Interviewer: The target is a putative bacterial amino-acid racemase: MNGTPLHVGIVACSAEGAALCYRTLCAEGAQRLGPHAHPEISLHTHSLADYVACLDRGDLPGIGALMLSSADKLARAGADFLICPDNTIHQALGHVLPRSPLPWLHIAGEVAAQAAARSYRRIGLLGTRWLVESRVYPDKLEERGLHWLRPPEDDRAALGRIIMDELVYGVFKPDSVARLQGIIERLRDAGCDAVVLGCTELPLVLGDGNCALPTLDSTRILARAALARALRAG

The starting design is an 83-residue minibinder: RRRELRARHFNQLIGSAQEAFQANEGSSEADVDAAGDAVLARVKREYRAAAGSIEEDFARQLRDRRDLLRDHFLFMRALRRAQ

Predicted complex (target, then binder):
Amino acid sequence: MNGTPLHVGIVACSAEGAALCYRTLCAEGAQRLGPHAHPEISLHTHSLADYVACLDRGDLPGIGALMLSSADKLARAGADFLICPDNTIHQALGHVLPRSPLPWLHIAGEVAAQAAARSYRRIGLLGTRWLVESRVYPDKLEERGLHWLRPPEDDRAALGRIIMDELVYGVFKPDSVARLQGIIERLRDAGCDAVVLGCTELPLVLGDGNCALPTLDSTRILARAALARALRAG
Amino acid sequence: RRRELRARHFNQLIGSAQEAFQANEGSSEADVDAAGDAVLARVKREYRAAAGSIEEDFARQLRDRRDLLRDHFLFMRALRRAQ
Repeated sequence: MNGTPLHVGIVACSAEGAALCYRTLCAEGAQRLGPHAHPEISLHTHSLADYVACLDRGDLPGIGALMLSSADKLARAGADFLICPDNTIHQALGHVLPRSPLPWLHIAGEVAAQAAARSYRRIGLLGTRWLVESRVYPDKLEERGLHWLRPPEDDRAALGRIIMDELVYGVFKPDSVARLQGIIERLRDAGCDAVVLGCTELPLVLGDGNCALPTLDSTRILARAALARALRAG
Repeated sequence: RRRELRARHFNQLIGSAQEAFQANEGSSEADVDAAGDAVLARVKREYRAAAGSIEEDFARQLRDRRDLLRDHFLFMRALRRAQ
């Protein structure tokens, strides 16, 4: 039907990422539907500690089990489709999708779709070391015929350290911001025409106003895609 | 040049807003808003002095960034107080 938006289910991991996704859906829903209006939304999370324990062990099947547990609960709550605002745990979707009770939007898939729509050709990958070294983004970009580039080793290490030791705690050191900007300049010089911000923390200090390349804010792109899917009623 | 001035002032907004909001940890949301407004006005004024004028798109980028940082600060403050 018709006029009733689909029910969005959020499989959460971190509090900040989930809250950002939820707030984006609500705020932009109101822009599309009128004051206070947005689709029905359900959110389920296991403790972040459970996810961290699996990540520390490299236990992708364990991460997948947590995601599937949330998916099952959201299906029982009446969700029509699922999203996950955490880039890193998308590594486990291969363990989830065959058994999932509902379809998913894929965060990297939605970023790749927007990159293609904007005629970008080579995407620089920014995020945690786990994410940047994974196939989460390469697989989805390649499906659309897009190229990608990881930062060099030293830049990947600095990027991961800045995210995990500074940005997650709300610490925005000028030298660290300058280092992140330098990483983006090197990606531009290597032929990238956009960069993905593959975590919720990078947009706190990086945007089109201070970067040498356009930025693709993965969490907000996913939330917007979910809103659009929910409003298409199908 | 213009691009370098923009990046410098955008970074200045980030740092100054962080400091202003942290200094207002115990303050009302209205006081937090006022602190952010003051930072934004100062950064715009300094950019205008250096560049001769301020482009509408850059003014919007600065305002949007101030709003993003304020919203993040208020959210994280709420989490700290719930603990």

Where do they meet?

Designer: The binder's first helix lies against target Phe172, Gln181, Val205 and Asn210. Its third helix covers target Leu204 and reaches Glu16 and Ala19. All structures and binding outcomes here are computed, not measured.

Interviewer: Each trial modifies the best design so far, the incumbent. The first puts glutamate in place of Asn11, which hydrogen-bonds to target Gln181 and Asn210, and phenylalanine in place of Leu69, which rests on target Phe172 and Leu204. Could that cost some grip?

Designer: Yes, the predicted grip loosens greatly, and no reliable bound arrangement emerges. Both side chains grow, so crowding is plausible, but either mutation could be responsible.

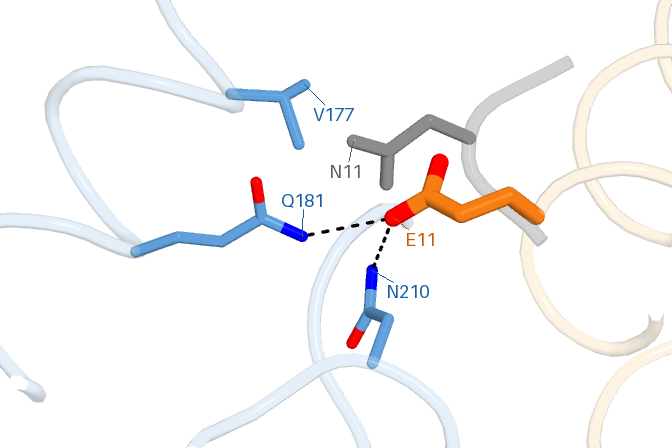
Glutamate (orange) in place of binder Asn11 (gray), with target Val177, Gln181 and Asn210 (blue). Here and below, any dashes link polar atoms that lie close in one sampled model; the text goes by what most predictions agree on, which may be fewer bonds.

Interviewer: Asp71 only grazes target Arg23. Does serine in its place reduce the hold?

Designer: Yes, the modelled hold is reduced, although serine hydrogen-bonds to Arg23 and binder Leu68 gains contact with target Pro203. A negative charge near that arginine may be worth more than a neutral hydrogen bond.

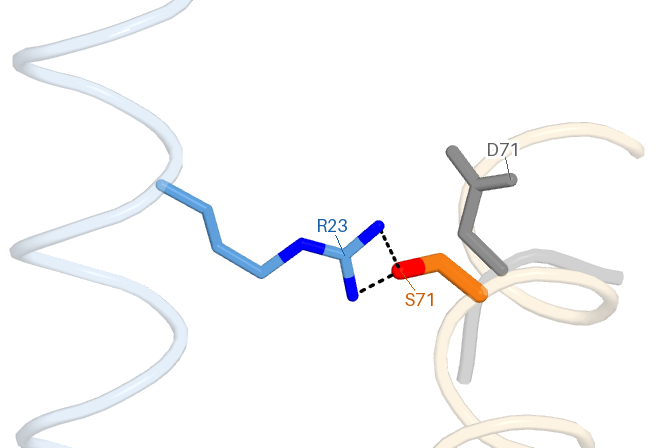
Serine in place of Asp71, with target Arg23.

Interviewer: Phe75 lies against target Glu16 and Ala19. Should I expect arginine in its place to boost binding?

Designer: No, expect a decline. Arginine forms a salt bridge with Glu16 but presses against the target's positive Arg23, and binder His72 loses its hydrogen bond to Glu16. Those costs probably outweigh the bridge.

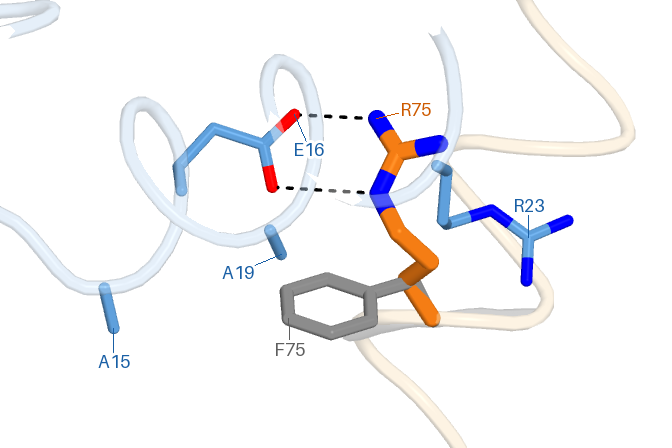
Arginine in place of Phe75, with target Glu16, Ala19 and Arg23.

Interviewer: How would you categorise aspartate in place of Asn11, the partner of target Gln181 and Asn210: affinity-enhancing, reducing or neutral?

Designer: Affinity-reducing, by prediction. Both partners remain hydrogen-bonded, so the contacts don't explain it. Perhaps taking a charged group out of water costs more than burying a neutral amide.

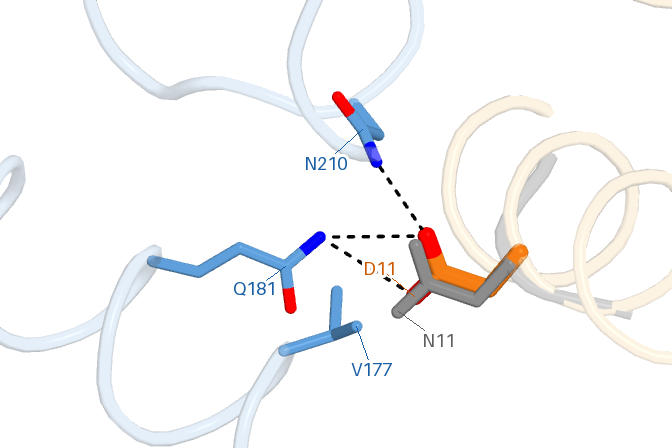
Aspartate in place of Asn11, with target Gln181 and Asn210.

Interviewer: Ala7 touches target Asn210, while Leu69 touches target Phe172 and Leu204. Could tyrosine in place of Ala7, with glutamine in place of Leu69, weaken the interaction?

Designer: Yes, it is predicted to weaken severely, leaving no trustworthy pose. Tyrosine may be too bulky, or glutamine too polar; this trial cannot separate them.

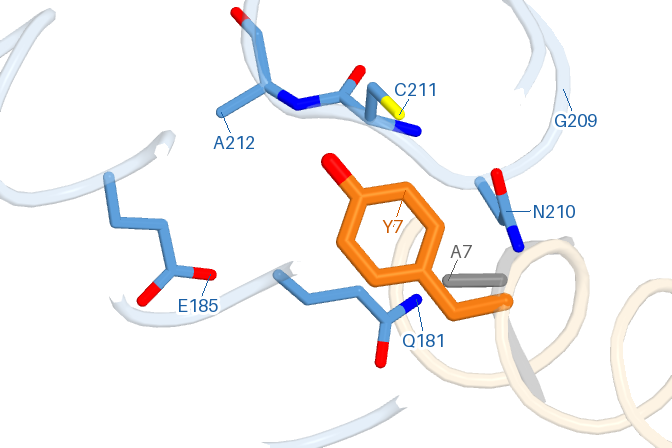
Tyrosine in place of Ala7, with target Gly209, Asn210 and Ala212.

Interviewer: Arg65 hydrogen-bonds to the target backbone at Pro203 and Leu206. Could glutamine in its place cost some grip?

Designer: No, the computed grip tightens, making this the incumbent. Glutamine bonds to the backbone of target Pro203 and Leu204, and binder Leu68 settles against Pro203. A shorter, neutral side chain may fit this stretch of backbone more easily.

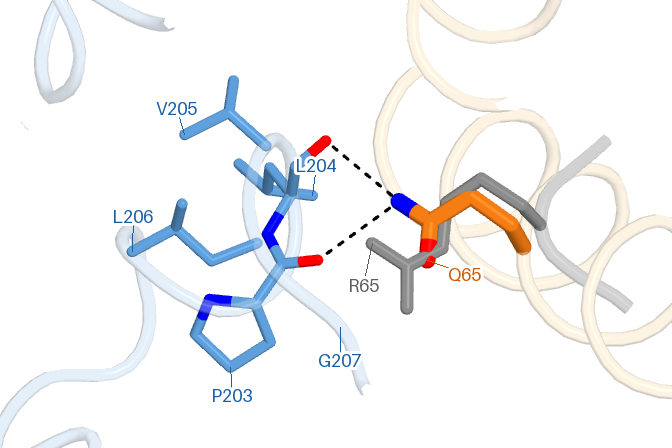
Glutamine in place of Arg65, with target Pro203, Leu204 and Leu206.

Interviewer: Ile14 nestles against target Phe172 and Val205. Does phenylalanine in its place reduce the hold?

Designer: Yes, the predicted hold drops sharply, and the binder's placement becomes uncertain. Phenylalanine is also hydrophobic, so its size and shape are the likelier problem.

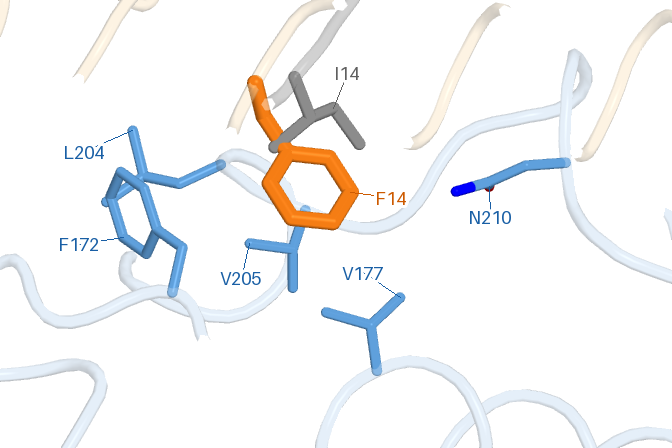
Phenylalanine in place of Ile14, with target Phe172 and Val205.

Interviewer: At that same patch, should I expect a boost from valine in place of Ile14?

Designer: No, expect little change. Valine still reaches target Phe172 and Val205, suggesting that a smaller branched side chain suffices. The incumbent keeps isoleucine.

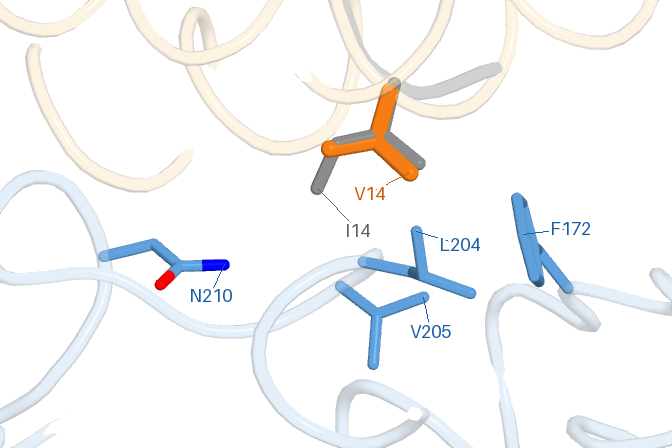
Valine in place of Ile14, with target Phe172 and Val205.

Interviewer: Arg3 brushes target Ala212, and Phe10 covers target Gly209 and Asn210. How would you categorise tyrosine in place of Arg3 with isoleucine in place of Phe10?

Designer: Strongly affinity-reducing in the prediction, with no dependable complex. Glycine leaves backbone exposed for a flat ring to lie on, which isoleucine may imitate poorly, but the tyrosine could also contribute.

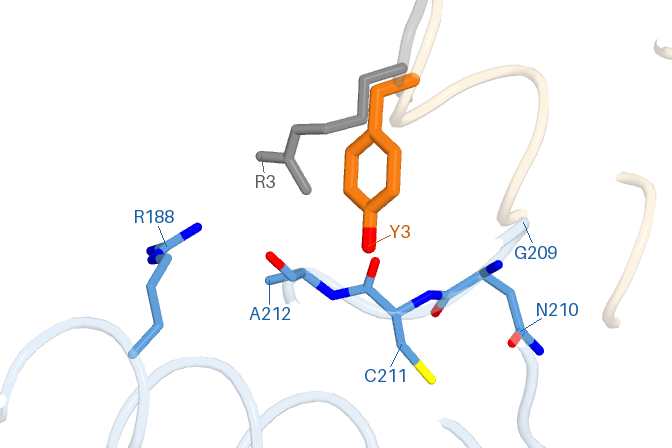
Tyrosine in place of Arg3, with target Arg188 and Ala212.

Interviewer: Arg6 skims target Gly209, which Phe10 also contacts. Could isoleucine in place of Arg6, with tryptophan in place of Phe10, weaken the interaction?

Designer: Yes, a large weakening is expected, and the pose is again unresolved. Both pairs that replace Phe10 fare badly, hinting that its fit matters, though neither isolates it.

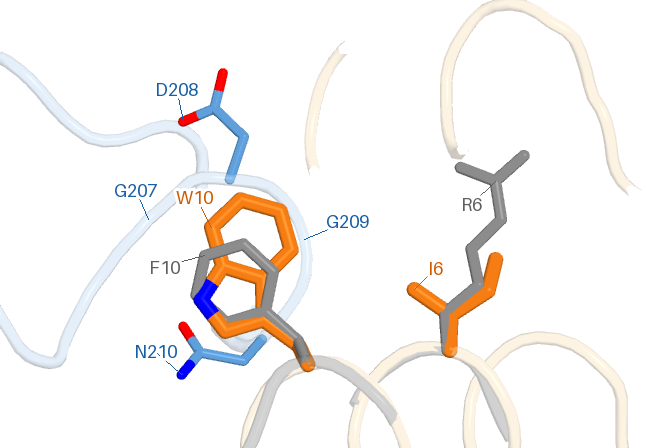
Tryptophan in place of Phe10 and isoleucine in place of Arg6, with target Gly209 and Asn210.

Interviewer: In the incumbent, Asp71 forms a salt bridge with target Arg23. Could glutamate in its place cost some grip?

Designer: No, the modelled grip stays about the same. The bridge survives, so charge seems to matter more than length. Aspartate stays.

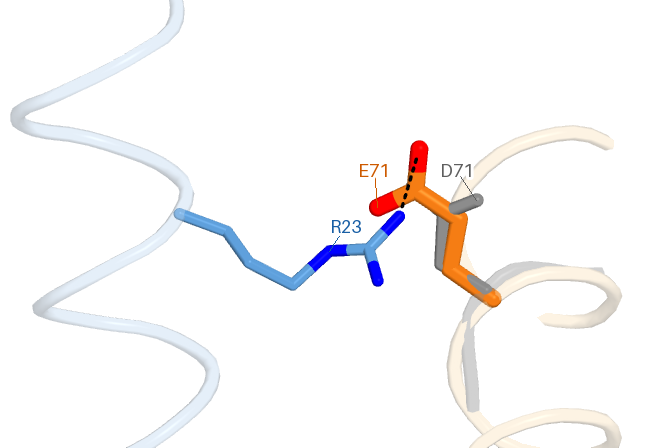
Glutamate in place of Asp71, with target Arg23.

Interviewer: Does proline in place of that bridging Asp71 reduce the hold?

Designer: Yes, the predicted hold is reduced. Proline scarcely reaches target Arg23. Like serine, it removes the negative charge, and it may also distort the helix because it lacks a backbone amide hydrogen.

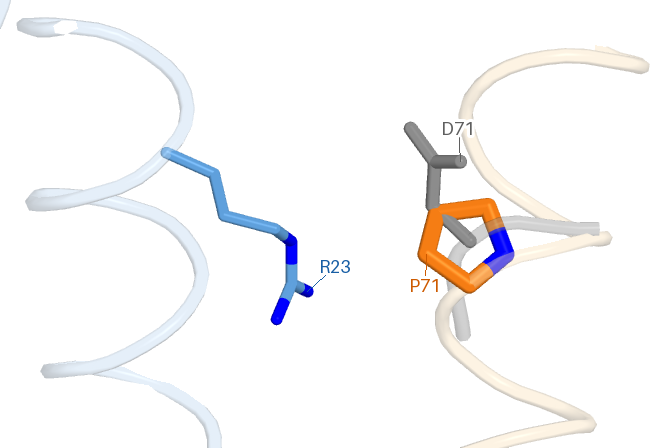
Proline in place of Asp71, with target Arg23.

Interviewer: Leu69 currently rests on target Leu204. Should I expect glutamine in its place, on its own, to boost binding?

Designer: No, expect a steep decline. Glutamine hydrogen-bonds to the Leu204 backbone, but binder Ile14 loses target Phe172, binder Gln18 loses its bond to target Gly170, and binder Arg70 approaches the like-charged target Arg23. A polar group on this hydrophobic patch apparently unsettles both helices. That could also account for the earlier result alongside tyrosine at position 7.

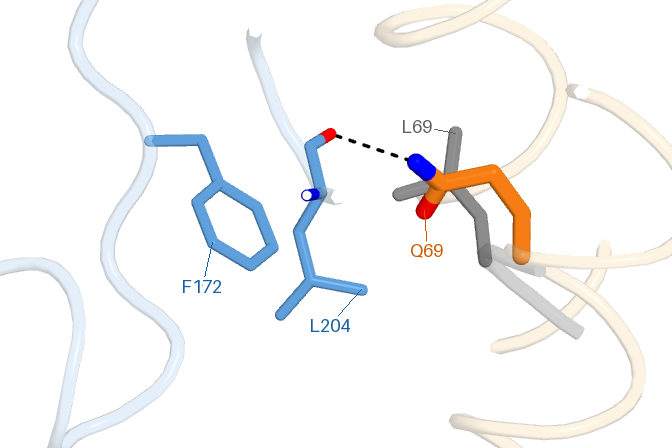
Glutamine in place of Leu69, with target Phe172 and Leu204.

Interviewer: Ile14 contacts target Phe172 and Val205, while Ala78 has no lasting target contact. How would you categorise valine in place of Ile14 with glutamate in place of Ala78?

Designer: Affinity-enhancing, as computed, and both enter the incumbent. Valine keeps the same partners, binder Gln22 bonds to the backbone of target Gly170, and binder Leu68 meets target Arg220. Valine alone changes little, which points to glutamate or the combination. Yet Glu78 makes no steady contact either, so its role is unexplained.

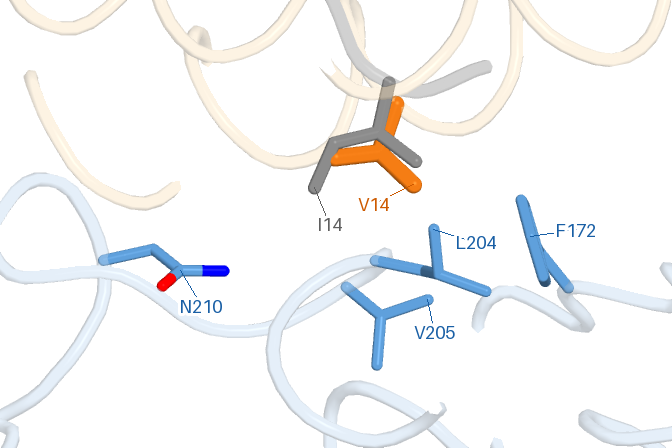
Valine in place of Ile14, with target Phe172, Leu204 and Val205.

Interviewer: Leu69 now touches target Phe172 and Leu204. Could glutamate in its place weaken the interaction?

Designer: Yes, the prediction is far weaker, with no convincing pose. Burying a charge against those hydrophobic residues is probably costly, consistent with glutamine's result.

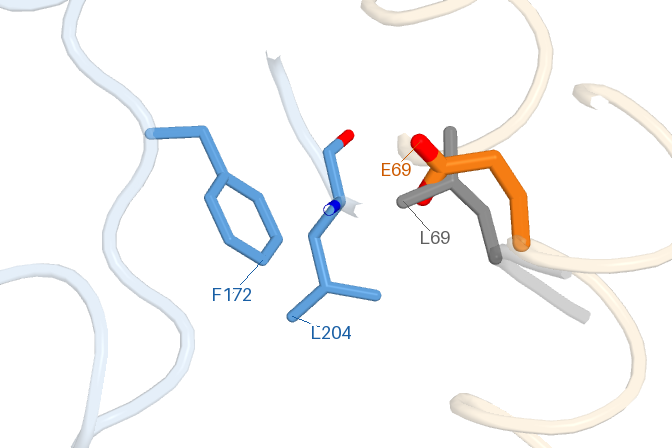
Glutamate in place of Leu69, with target Phe172 and Leu204.

Interviewer: Ala7 sits against target Asn210, and Asn11 bonds to both that residue and target Gln181. Could serine in place of Ala7, with alanine in place of Asn11, cost some grip?

Designer: Yes, the expected grip loosens drastically, and the binder cannot be placed reliably. Alanine's side chain cannot make asparagine's hydrogen bonds, a plausible cause, although serine may share the blame.

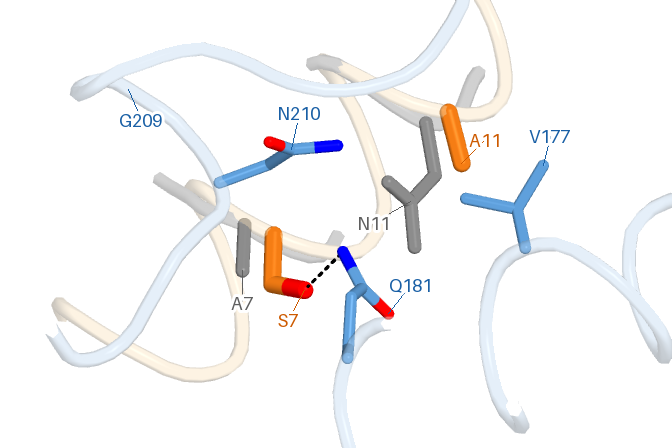
Serine in place of Ala7 and alanine in place of Asn11, with target Gln181 and Asn210.

Interviewer: Leu68 leans on target Pro203, Leu204 and Arg220. Does lysine in its place reduce the hold?

Designer: No, the predicted hold becomes firmer, and lysine joins the incumbent. It forms a salt bridge with target Asp217 and still lies against Arg220, while binder Phe10 gains contact with target Leu206. The bridge probably outweighs both the repulsion from Arg220 and the lost hydrophobic contacts.

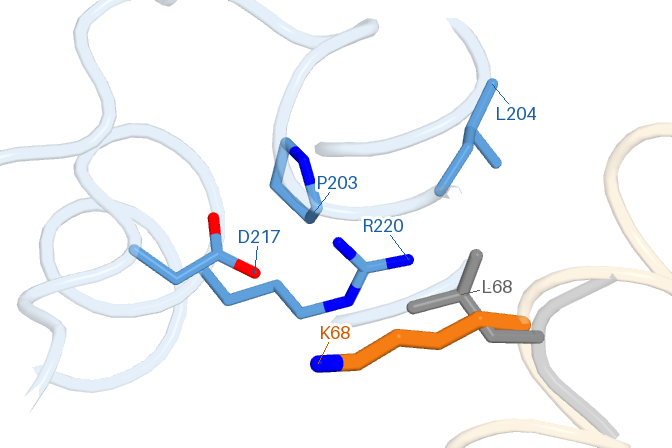
Lysine in place of Leu68, with target Asp217 and Arg220.

Interviewer: Which design is best overall?

Designer: The one carrying Val14, Gln65, Lys68 and Glu78: RRRELRARHFNQLVGSAQEAFQANEGSSEADVDAAGDAVLARVKREYRAAAGSIEEDFARQLRDQRDKLRDHFLFMRELRRAQ

It is predicted to bind far better than the start, with a confidently modelled interface.

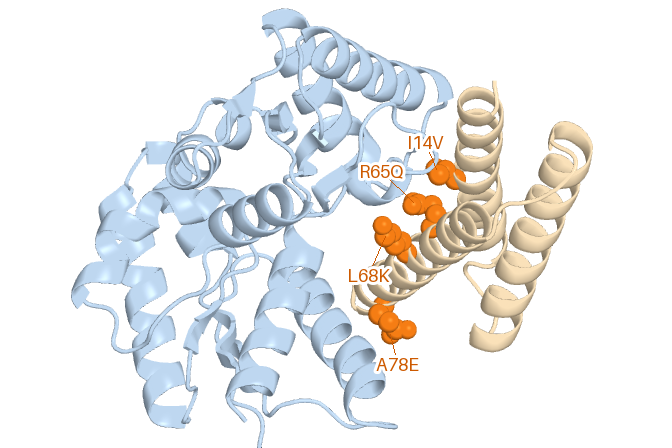
The final complex, target pale blue and binder pale orange, with side chains that differ from the start as orange spheres.

Interviewer: What does this target want from a binder?

Designer: The predictions favor aliphatic side chains over target Phe172, Leu204 and Val205: leucine at binder position 69, and valine or isoleucine at 14. Around them, they favor neutral amides, with binder Asn11 facing target Gln181 and Asn210, and binder Gln65 bonding to the target backbone. Binder Phe75 is worth keeping, as are probably Ala7 and Phe10, though those two change only alongside other mutations.

Charges are favored where they suit their neighbours: lysine at 68 for target Asp217, and an acid at 71 for target Arg23. Binder Glu78 appears helpful alongside Val14, for unclear reasons. The predictions discourage an aromatic ring at 14, polar residues at 69, acids at 11, arginine at 75 and losing the charge at 71. A new hydrogen bond or salt bridge has to be weighed against whatever it displaces.